The target is a bacterial Activator of Hsp90 ATPase homologue 1/2-like C-terminal domain-containing protein.

Target sequence: MATKHIIWRLHLKSPPKHVFTLLNTAEGRERFWCEKSSETDTGILFEFPNGMKYIGKVYERATDKVFKIDYFHSSVAFELEKNAIGGTDLTLTNSRVSNDEYEQMKAGWVSVLLNLKAVADFGIDLRNHDQGKTWDQGYVDN

Starting nanobody, numbered sequentially along its chain: DVQLVESGGGLVQPGGSLRLSCAASESISSDTSMAWYRQGPGEQRELVAVILGEDDTNYADSVKGRFTISRDNAKNMVYLLMSNLRPEDTAVYYCNRLFGGPWGQGTQVTVSS

Predicted starting complex, target first:
């Protein structure tokens, strides 16, 4: 099975502790990544605007540095480094992405990452929150 | 791009069953997540059922326990078995890759008392 990987970088004014909290808590993930989230015995539950639910196993949780999970049977890692202005340089690496899903996953991460920046640095939610206007139906803002 | 063609729709009475088929123009990897959507009269298209990889399924609450998504990779087919159909299941049904692609014409399901 052929797979690809995705790498993105995001430059944030928010310090690593704040960014890690957004990734590592249910309340944080709900502000930029999904509609509802929770911790379960087998991983992190994500509930998306289109009603899709997924449980991602946690592979690594290094406080303020690394957040790595199973995500739709791929692997996504967020690596946080403190930058020169006291903020965060974030690297996203999504590994084992199937060829058929690569283009959509690659674009989807851009949307998620810009939502993260909007929330972290500006306190703004860019998402439309409409169940019928979702990413899988071509809406970049949900 | 893989072309997907939906079939198997029709007129059925409440409580009835139908099996929808989604034929792919070429082999679909077992790792490709597939989904069924539907669009009722005057409604937005909504996600109904998902199969992630070979056997990890997820369903909208409105159809859970009544609908079953499955796939046959040897035949390049995805199925939606619909049981105990209700008038509110009336819609055009579409299959697609979960992470997007062009939409086909769909197949009409009408549940009429």
């Amino acid at each position: 099975m052929a797979t690809k990987h995705i790498i993105w970088r995001l430059h944030l004014k928010s310090p690593p502790k704040h960014v890690f909290t957004l990734l590592n808590t249910a309340e944080g993930r709900e502000r930029f990544w999904c509609e509802k989230s929770s911790e379960t015995d087998t991983g992190i539950l994500f509930e998306f605007p289109n009603g899709m639910k997924y449980i991602g196993k946690v592979y690594e949780r290094a406080t303020d540095k690394v957040f790595k999970i199973d995500y739709f049977h791929s692997s996504v890692a967020f690596e946080l480094e403190k930058n020169a202005i006291g903020g965060t340089d974030l690297t996203l690496t999504n590994s084992r992405v199937s060829n058929d899903e690569y283009e959509q996953m690659k674009a989807g991460w851009v949307s998620v990452l810009l939502n993260l920046k909007a929330v972290a640095d500006f306190g703004i939610d860019l998402r439309n929150h409409d169940q019928g206007k979702t990413w899988d139906q071509g809406y970049v803002d949900n | 791009d893989v072309q997907l063609v939906e079939s198997g729709g029709g007129l059925v009475q409440p409580g009835g069953s139908l099996r929808l088929s989604c034929a792919a123009s070429e082999s679909i990897s077992s790792d490709t997540s597939m989904a069924w959507y539907r669009q009722g009269p005057g409604e937005q298209r909504e996600l109904v059922a998902v199969i992630l990889g070979e056997d990890d399924t997820n369903y909208a609450d409105s159809v859970k326990g009544r609908f079953t998504i499955s796939r046959d990779n040897a035949k390049n087919m995805v199925y939606l078995l619909m049981s105990n159909l209700r008038p509110e299941d009336t819609a055009v049904y579409y299959c697609n890759r979960l992470f997007g692609g062009p939409w086909g014409q769909g197949t009409q399901v009408t549940v009429s008392s």

All structures and outcomes here come from computational prediction, and none has been measured.

## Step 1: Position 98

True or false: L98R, in the binder's CDR3, strengthens predicted binding to the target.

Result: False; predicted binding gets weaker. Leu98 only grazes the target's Asp136, and with arginine the model cannot place the binder reliably. A nearby acid seems insufficient to make a long, charged side chain fit here. The starting design remains the template for the next substitution.

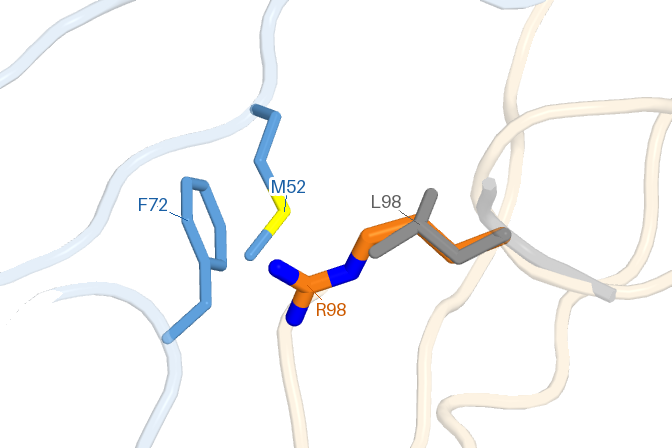
L98R, laid onto the template's pose near target Met52 and Phe72, with the old side chain gray, the new one orange and target residues blue. Dashes in these pictures mark polar contacts in a single prediction; the text goes by what most predictions agree on, which may be fewer bonds.

## Step 2: Position 52

What is the expected affinity change for the L52I variant, altered in CDR2?

Result: An increase is expected, and this variant becomes the template. Leu52 rests against the target's Met52, Tyr54 and Phe72. Isoleucine keeps the aromatic partners and trades Met52 for His73, so branching closer to the backbone may suit this patch. Elsewhere, binder Arg45 gains a hydrogen bond to target Gln137 and binder Leu98 meets target Phe72, while binder Asp61 loses its salt bridge to target Lys53.

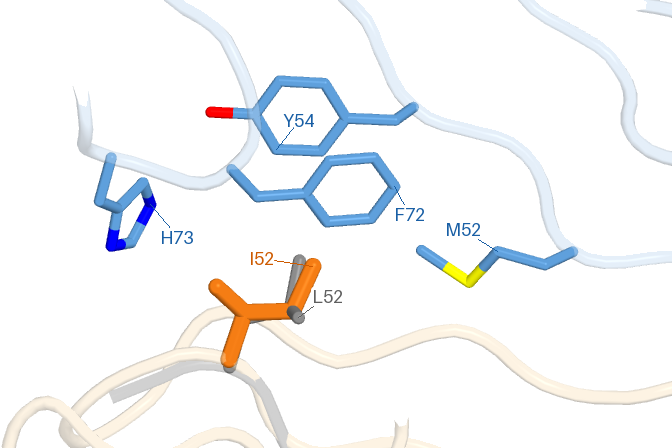
L52I beside target Met52, Tyr54, Phe72 and His73.

## Step 3: Positions 29, 52 and 99

How would binding to the target shift if the binder took on S29R, I52T and F99K?

Result: It would likely weaken sharply. In the template, Ser29 of CDR1 makes a backbone hydrogen bond with target Asp100, Ile52 covers the aromatic patch, and Phe99 of CDR3 lies against target Phe72, Glu101 and Met105. The variant has no dependable bound structure. Lost hydrophobic packing is a plausible cause, though no single substitution can be blamed.

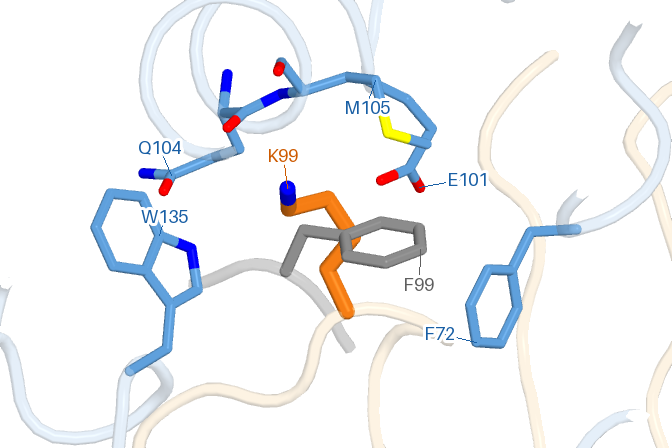
F99K among target Phe72, Glu101, Gln104, Met105 and Trp135.

## Step 4: Position 99

True or false: F99L strengthens predicted binding to the target.

Result: False; predicted binding gets much weaker. With leucine replacing the ring that meets target Phe72, Glu101 and Met105, the binder's placement becomes uncertain. Leucine is also hydrophobic, which suggests that this site needs phenylalanine's size and flat face.

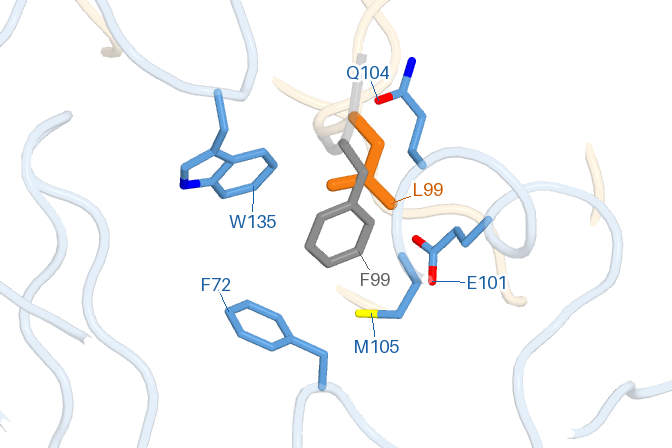
F99L among target Phe72, Glu101, Gln104, Met105 and Trp135.

## Step 5: Position 98

What is the expected affinity change for the L98M variant?

Result: A decrease is expected. Leu98 now contacts target Phe72. Methionine keeps that contact and reaches target Met52 as well, but binder Asn58 loses its own contact with Met52. That exchange, or the cost of ordering a flexible side chain, may outweigh the added reach.

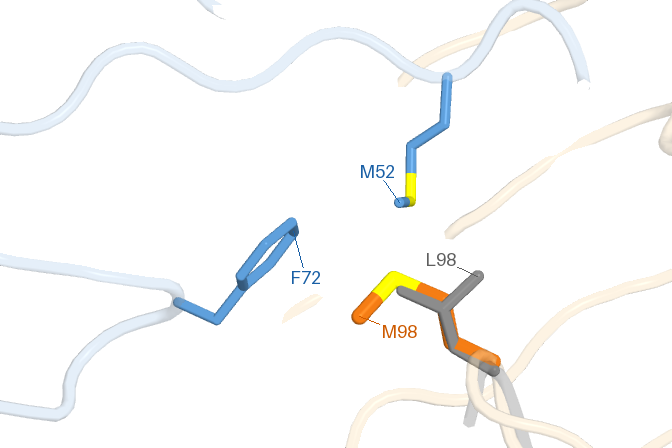
L98M beside target Met52 and Phe72.

## Step 6: Position 32

How would binding to the target shift if the binder took on T32K in CDR1?

Result: It would likely weaken a great deal. Thr32 hydrogen-bonds to target Asp100 and nestles against both Asp100 and Glu101. Lysine looks complementary to these acids, yet no convincing complex emerges. The close fit of a short hydroxyl side chain probably matters more than opposite charge.

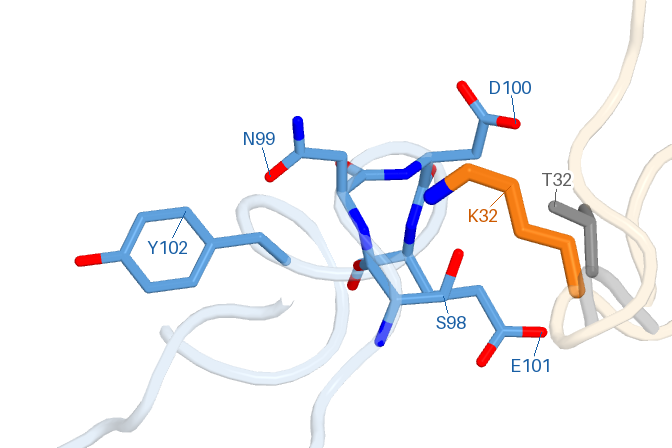
T32K, laid onto the template's pose near target Ser98, Asp100 and Glu101.

## Step 7: Position 52

True or false: I52W strengthens predicted binding to the target.

Result: False; predicted binding gets far weaker. Ile52 fits against target Tyr54, Phe72 and His73, whereas the tryptophan variant finds no reliable placement. Aromatic rings often pair well, but the indole is probably too bulky for this space.

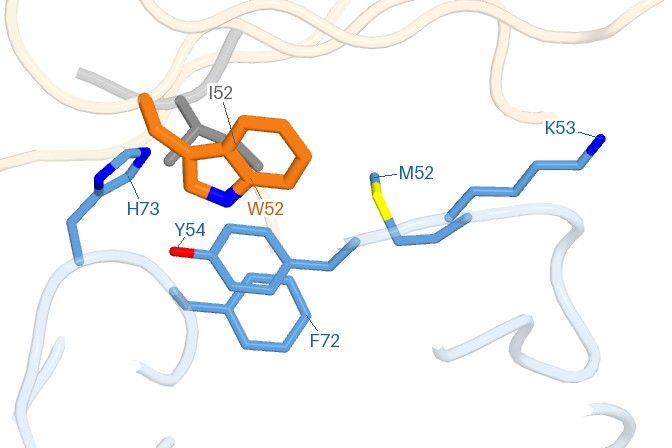
I52W beside target Met52, Tyr54, Phe72 and His73.

## Step 8: Positions 52, 58 and 97

What is the expected affinity change for the variant combining I52F, N58Y and R97K?

Result: A large decrease is expected. Besides Ile52 on the aromatic patch, this replaces binder residues that hydrogen-bond to the target's backbone: Asn58 of CDR2 at Lys53, and Arg97 of CDR3 at Asp100. Disrupting those bonds could contribute, but the modelled complex is uncertain and the effects cannot be separated.

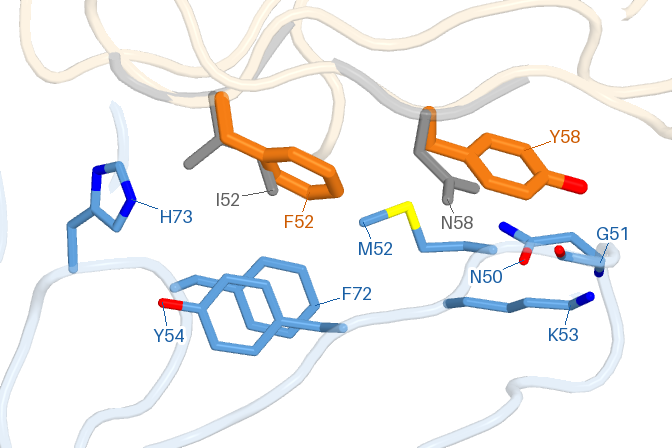
I52F and N58Y, laid onto the template's pose near target Met52, Lys53, Tyr54 and Phe72.

## Step 9: Positions 52, 97 and 99

How would binding to the target shift if the binder took on I52S, R97Y and F99Y?

Result: It would likely weaken greatly, and no trustworthy pose is found. Serine offers target Tyr54 and Phe72 little nonpolar surface, Tyr97 may not reproduce arginine's bond to target Asp100, and Tyr99 brings a hydroxyl into the site by target Met105. Any of these could be responsible.

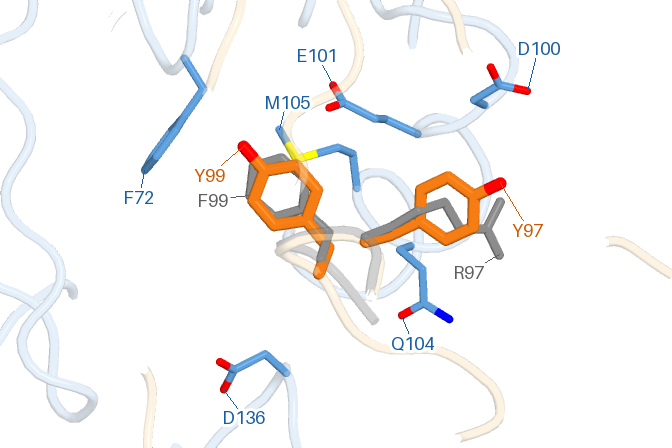
F99Y and R97Y, laid onto the template's pose near target Phe72, Asp100, Glu101 and Met105.

## Step 10: Positions 55 and 56

True or false: D55T with D56N, both in CDR2, strengthens predicted binding to the target.

Result: True, predicted binding improves, and both substitutions join the template. Position 55 has no stable target contact before or after. Asp56 hydrogen-bonds to and leans on target His73, while Asn56 merely brushes His73 and Tyr54. Target Met52 also exchanges binder Asn58 for Leu98 as a partner. These contacts do not clearly explain the gain, though removing negative charge from the loop may help.

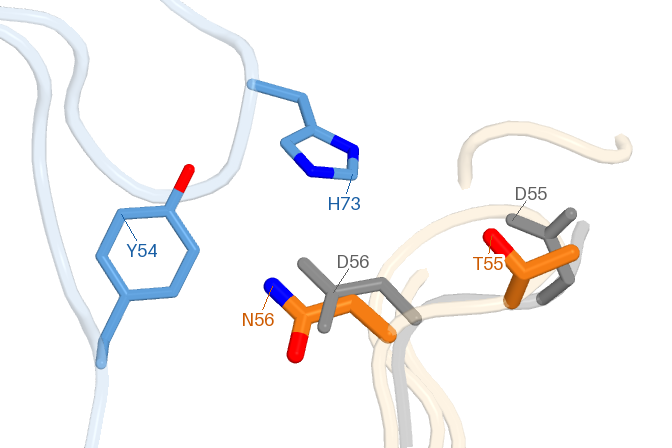
D56N and D55T near target Tyr54 and His73.

## Step 11: Positions 32, 52 and 99

What is the expected affinity change for the variant combining T32Q, I52W and F99H?

Result: A steep decrease is expected. In the template, Thr32 bonds to target Asp100, and Phe99 sits among target Phe72, Glu101, Gln104 and Met105, with a backbone hydrogen bond to Trp135. The variant cannot be positioned with confidence. I52W is very costly alone in step 7, so this says little about the other substitutions.

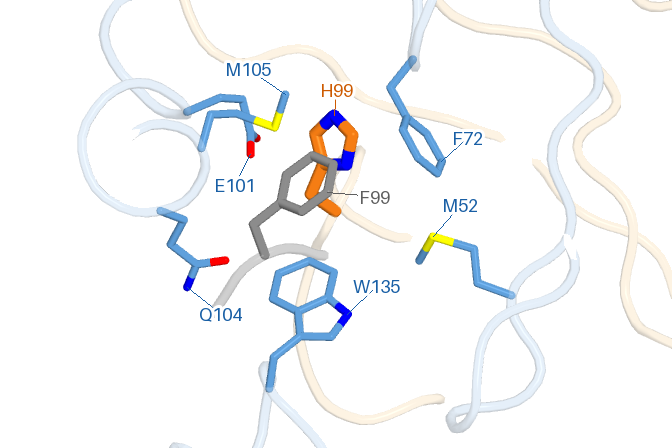
F99H among target Phe72, Glu101, Gln104, Met105 and Trp135.

## Step 12: Position 98

How would binding to the target shift if the binder took on L98I?

Result: It would probably strengthen, and L98I is carried forward. Isoleucine retains leucine's contacts with target Met52 and Phe72 and adds a backbone hydrogen bond with target Trp135. Binder Trp103 also meets target Gln137, although Ile52 loses target His73. Branching at the beta carbon restricts the backbone and may hold CDR3 in a favorable shape.

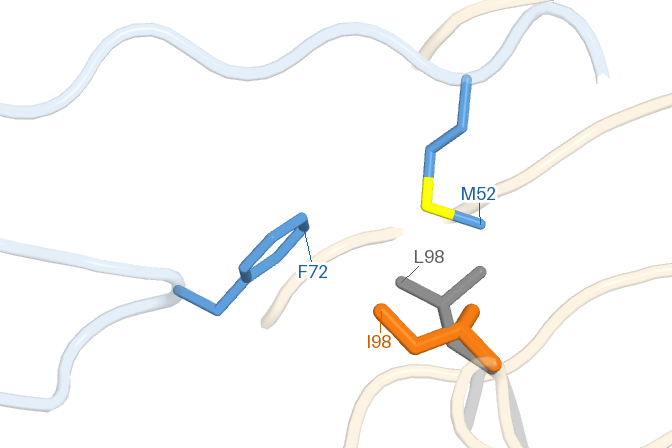
L98I beside target Met52 and Phe72.

## Step 13: Positions 33 and 101

True or false: S33I in CDR1 with G101L in CDR3 strengthens predicted binding to the target.

Result: False; predicted binding gets much weaker. Ile33 keeps serine's backbone hydrogen bond to target Glu101 and adds packing against Glu101 and Phe72. Leu101 skims target Gly138, whereas glycine has no steady partner. Binder Asp31 and Phe99 also pick up target Ser98 and Trp135, respectively.

However, binder Ile98 loses both target Phe72 and its bond to Trp135, and binder Arg45 stops packing against target Gln137. The added bulk may displace contacts worth more than those it creates.

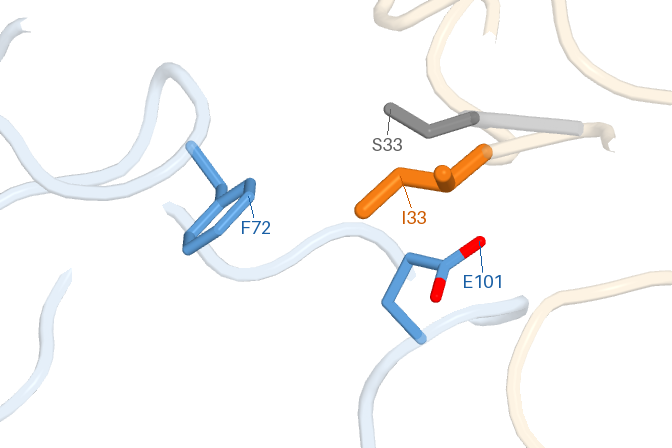
S33I beside target Phe72 and Glu101.

## Step 14: Position 98

What is the expected affinity change for the I98W variant?

Result: A large decrease is expected. Ile98 tucks against target Met52 and Phe72 while bonding to Trp135 through the backbone. With tryptophan, no credible bound arrangement appears. Together with the arginine and methionine results, this suggests a site suited to a compact, branched hydrophobic residue.

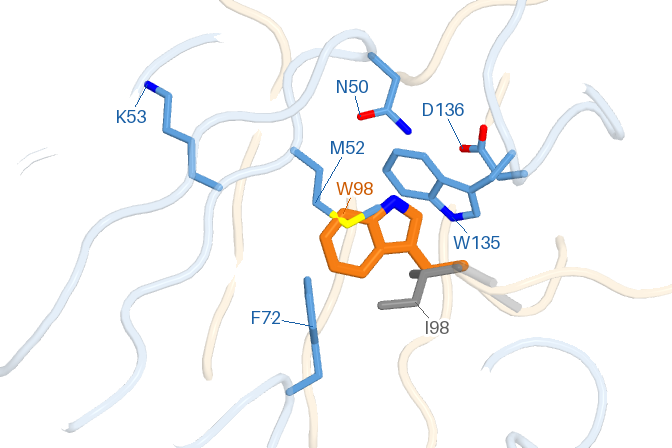
I98W, laid onto the template's pose near target Met52, Phe72, Trp135 and Asp136.

## Step 15: Positions 33, 52 and 58

How would binding to the target shift if the binder took on S33T, I52L and N58R?

Result: It would likely weaken severely, with the new contacts too uncertain to read. Thr33 adds a methyl group where serine bonds to target Glu101, and Leu52 reverses step 2. Arg58 puts a positive charge where asparagine touches target Lys53 and bonds to its backbone. Repulsion is plausible, but this step does not isolate it.

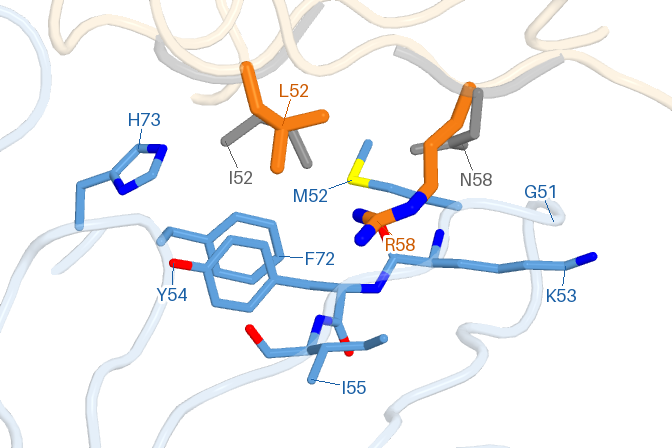
I52L and N58R, laid onto the template's pose near target Met52, Lys53, Tyr54 and Phe72.

## Step 16: Positions 32, 53 and 99

True or false: combining T32Y, G53T and F99Q strengthens predicted binding to the target.

Result: False; predicted binding gets far weaker, and the model settles on no clear complex. The variant gives up Thr32, which bonds to target Asp100, and the Phe99 ring beside target Phe72 and Met105. Both positions are sensitive when changed alone. Gly53 of CDR2 lightly touches target His73, and threonine might crowd it.

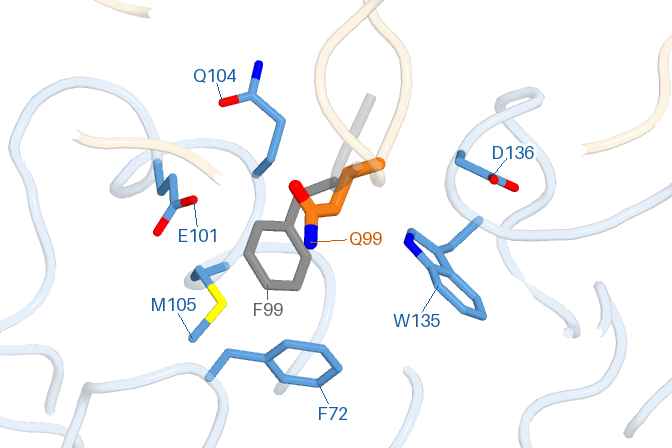
F99Q, laid onto the template's pose near target Phe72, Glu101, Gln104 and Met105.

## Step 17: Positions 28, 29 and 31

What is the expected affinity change for the CDR1 variant combining I28M, S29N and D31N?

Result: An increase is expected, and all three enter the template. Position 28 stays in marginal contact with target Asp100. Asn29 preserves serine's backbone hydrogen bond to Asp100 and adds packing against target Met1. Asn31 drops aspartate's faint contacts with target Met1 and Glu101. The new packing or reduced negative charge near the target's acids may help, but the credit cannot be divided.

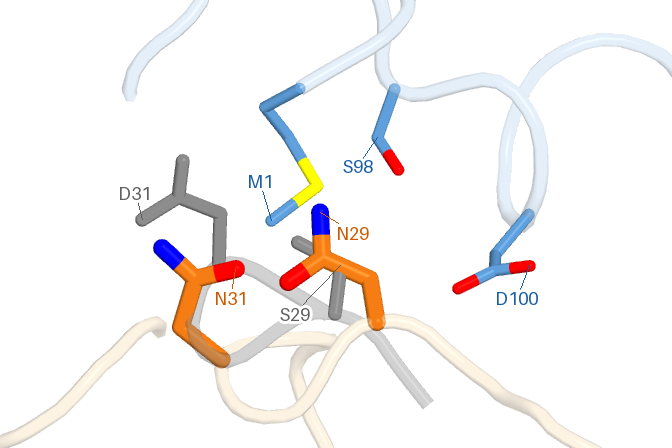
S29N and D31N near target Met1, Ser98 and Asp100.

## Step 18: Position 52

How would binding to the target shift if the binder took on I52F?

Result: It would likely weaken, so the template keeps Ile52. Phenylalanine maintains the contacts with target Tyr54 and Phe72 and adds target Met52, so lost contacts do not explain the decline. The larger ring may simply fit less comfortably.

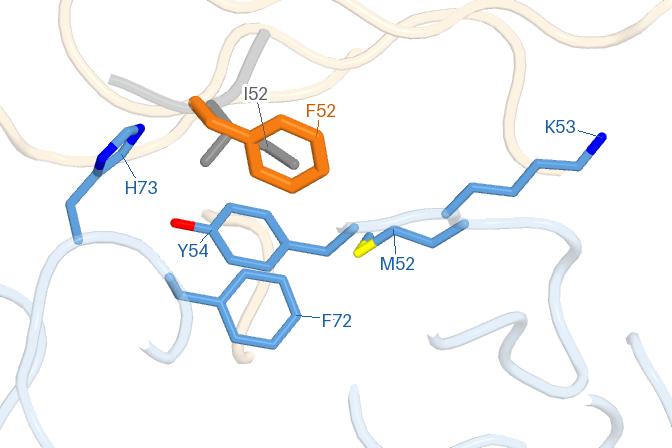
I52F beside target Met52, Tyr54, Phe72 and His73.

## What the predictions favor

The best design carries I28M, S29N, D31N, L52I, D55T, D56N and L98I, and is predicted to bind far better than the starting nanobody, with a confidently modelled interface.

Final sequence: DVQLVESGGGLVQPGGSLRLSCAASESMNSNTSMAWYRQGPGEQRELVAVIIGETNTNYADSVKGRFTISRDNAKNMVYLLMSNLRPEDTAVYYCNRIFGGPWGQGTQVTVSS

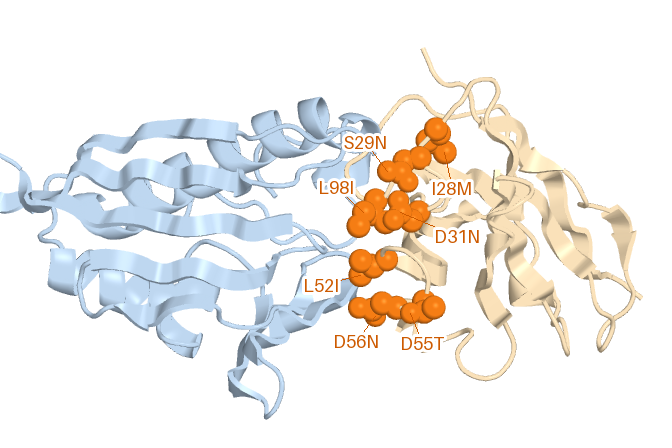
The whole final complex, with the target pale blue, the binder pale orange and side chains that differ from the start as orange spheres.

The predictions favor a closely fitted hydrophobic core around target Phe72. The binder supplies isoleucine at 52 beside target Tyr54, isoleucine at 98 beside target Met52, and phenylalanine at 99 against target Glu101, Gln104 and Met105.

Around that core, they favor keeping the binder's small polar Thr32 at target Asp100. Ser33, Asn58 and Arg97 also supply hydrogen bonds, though their replacements appear only in combinations. The framework contributes contacts that no substitution tests, including Tyr37 with target Asp136, Arg45 and Trp103 with target Gln137, and Leu47 with target Met52. At the rim, grouped substitutions support neutral residues over aspartate at binder positions 31, 55 and 56, along with Met28 and Asn29.

The predictions disfavor aromatic rings at binder position 52, long or bulky side chains at 98, lysine at 32, replacement of Phe99, and added bulk at 33 and 101 together. On this target, shape appears to matter more than extra contacts or an opposite charge placed nearby.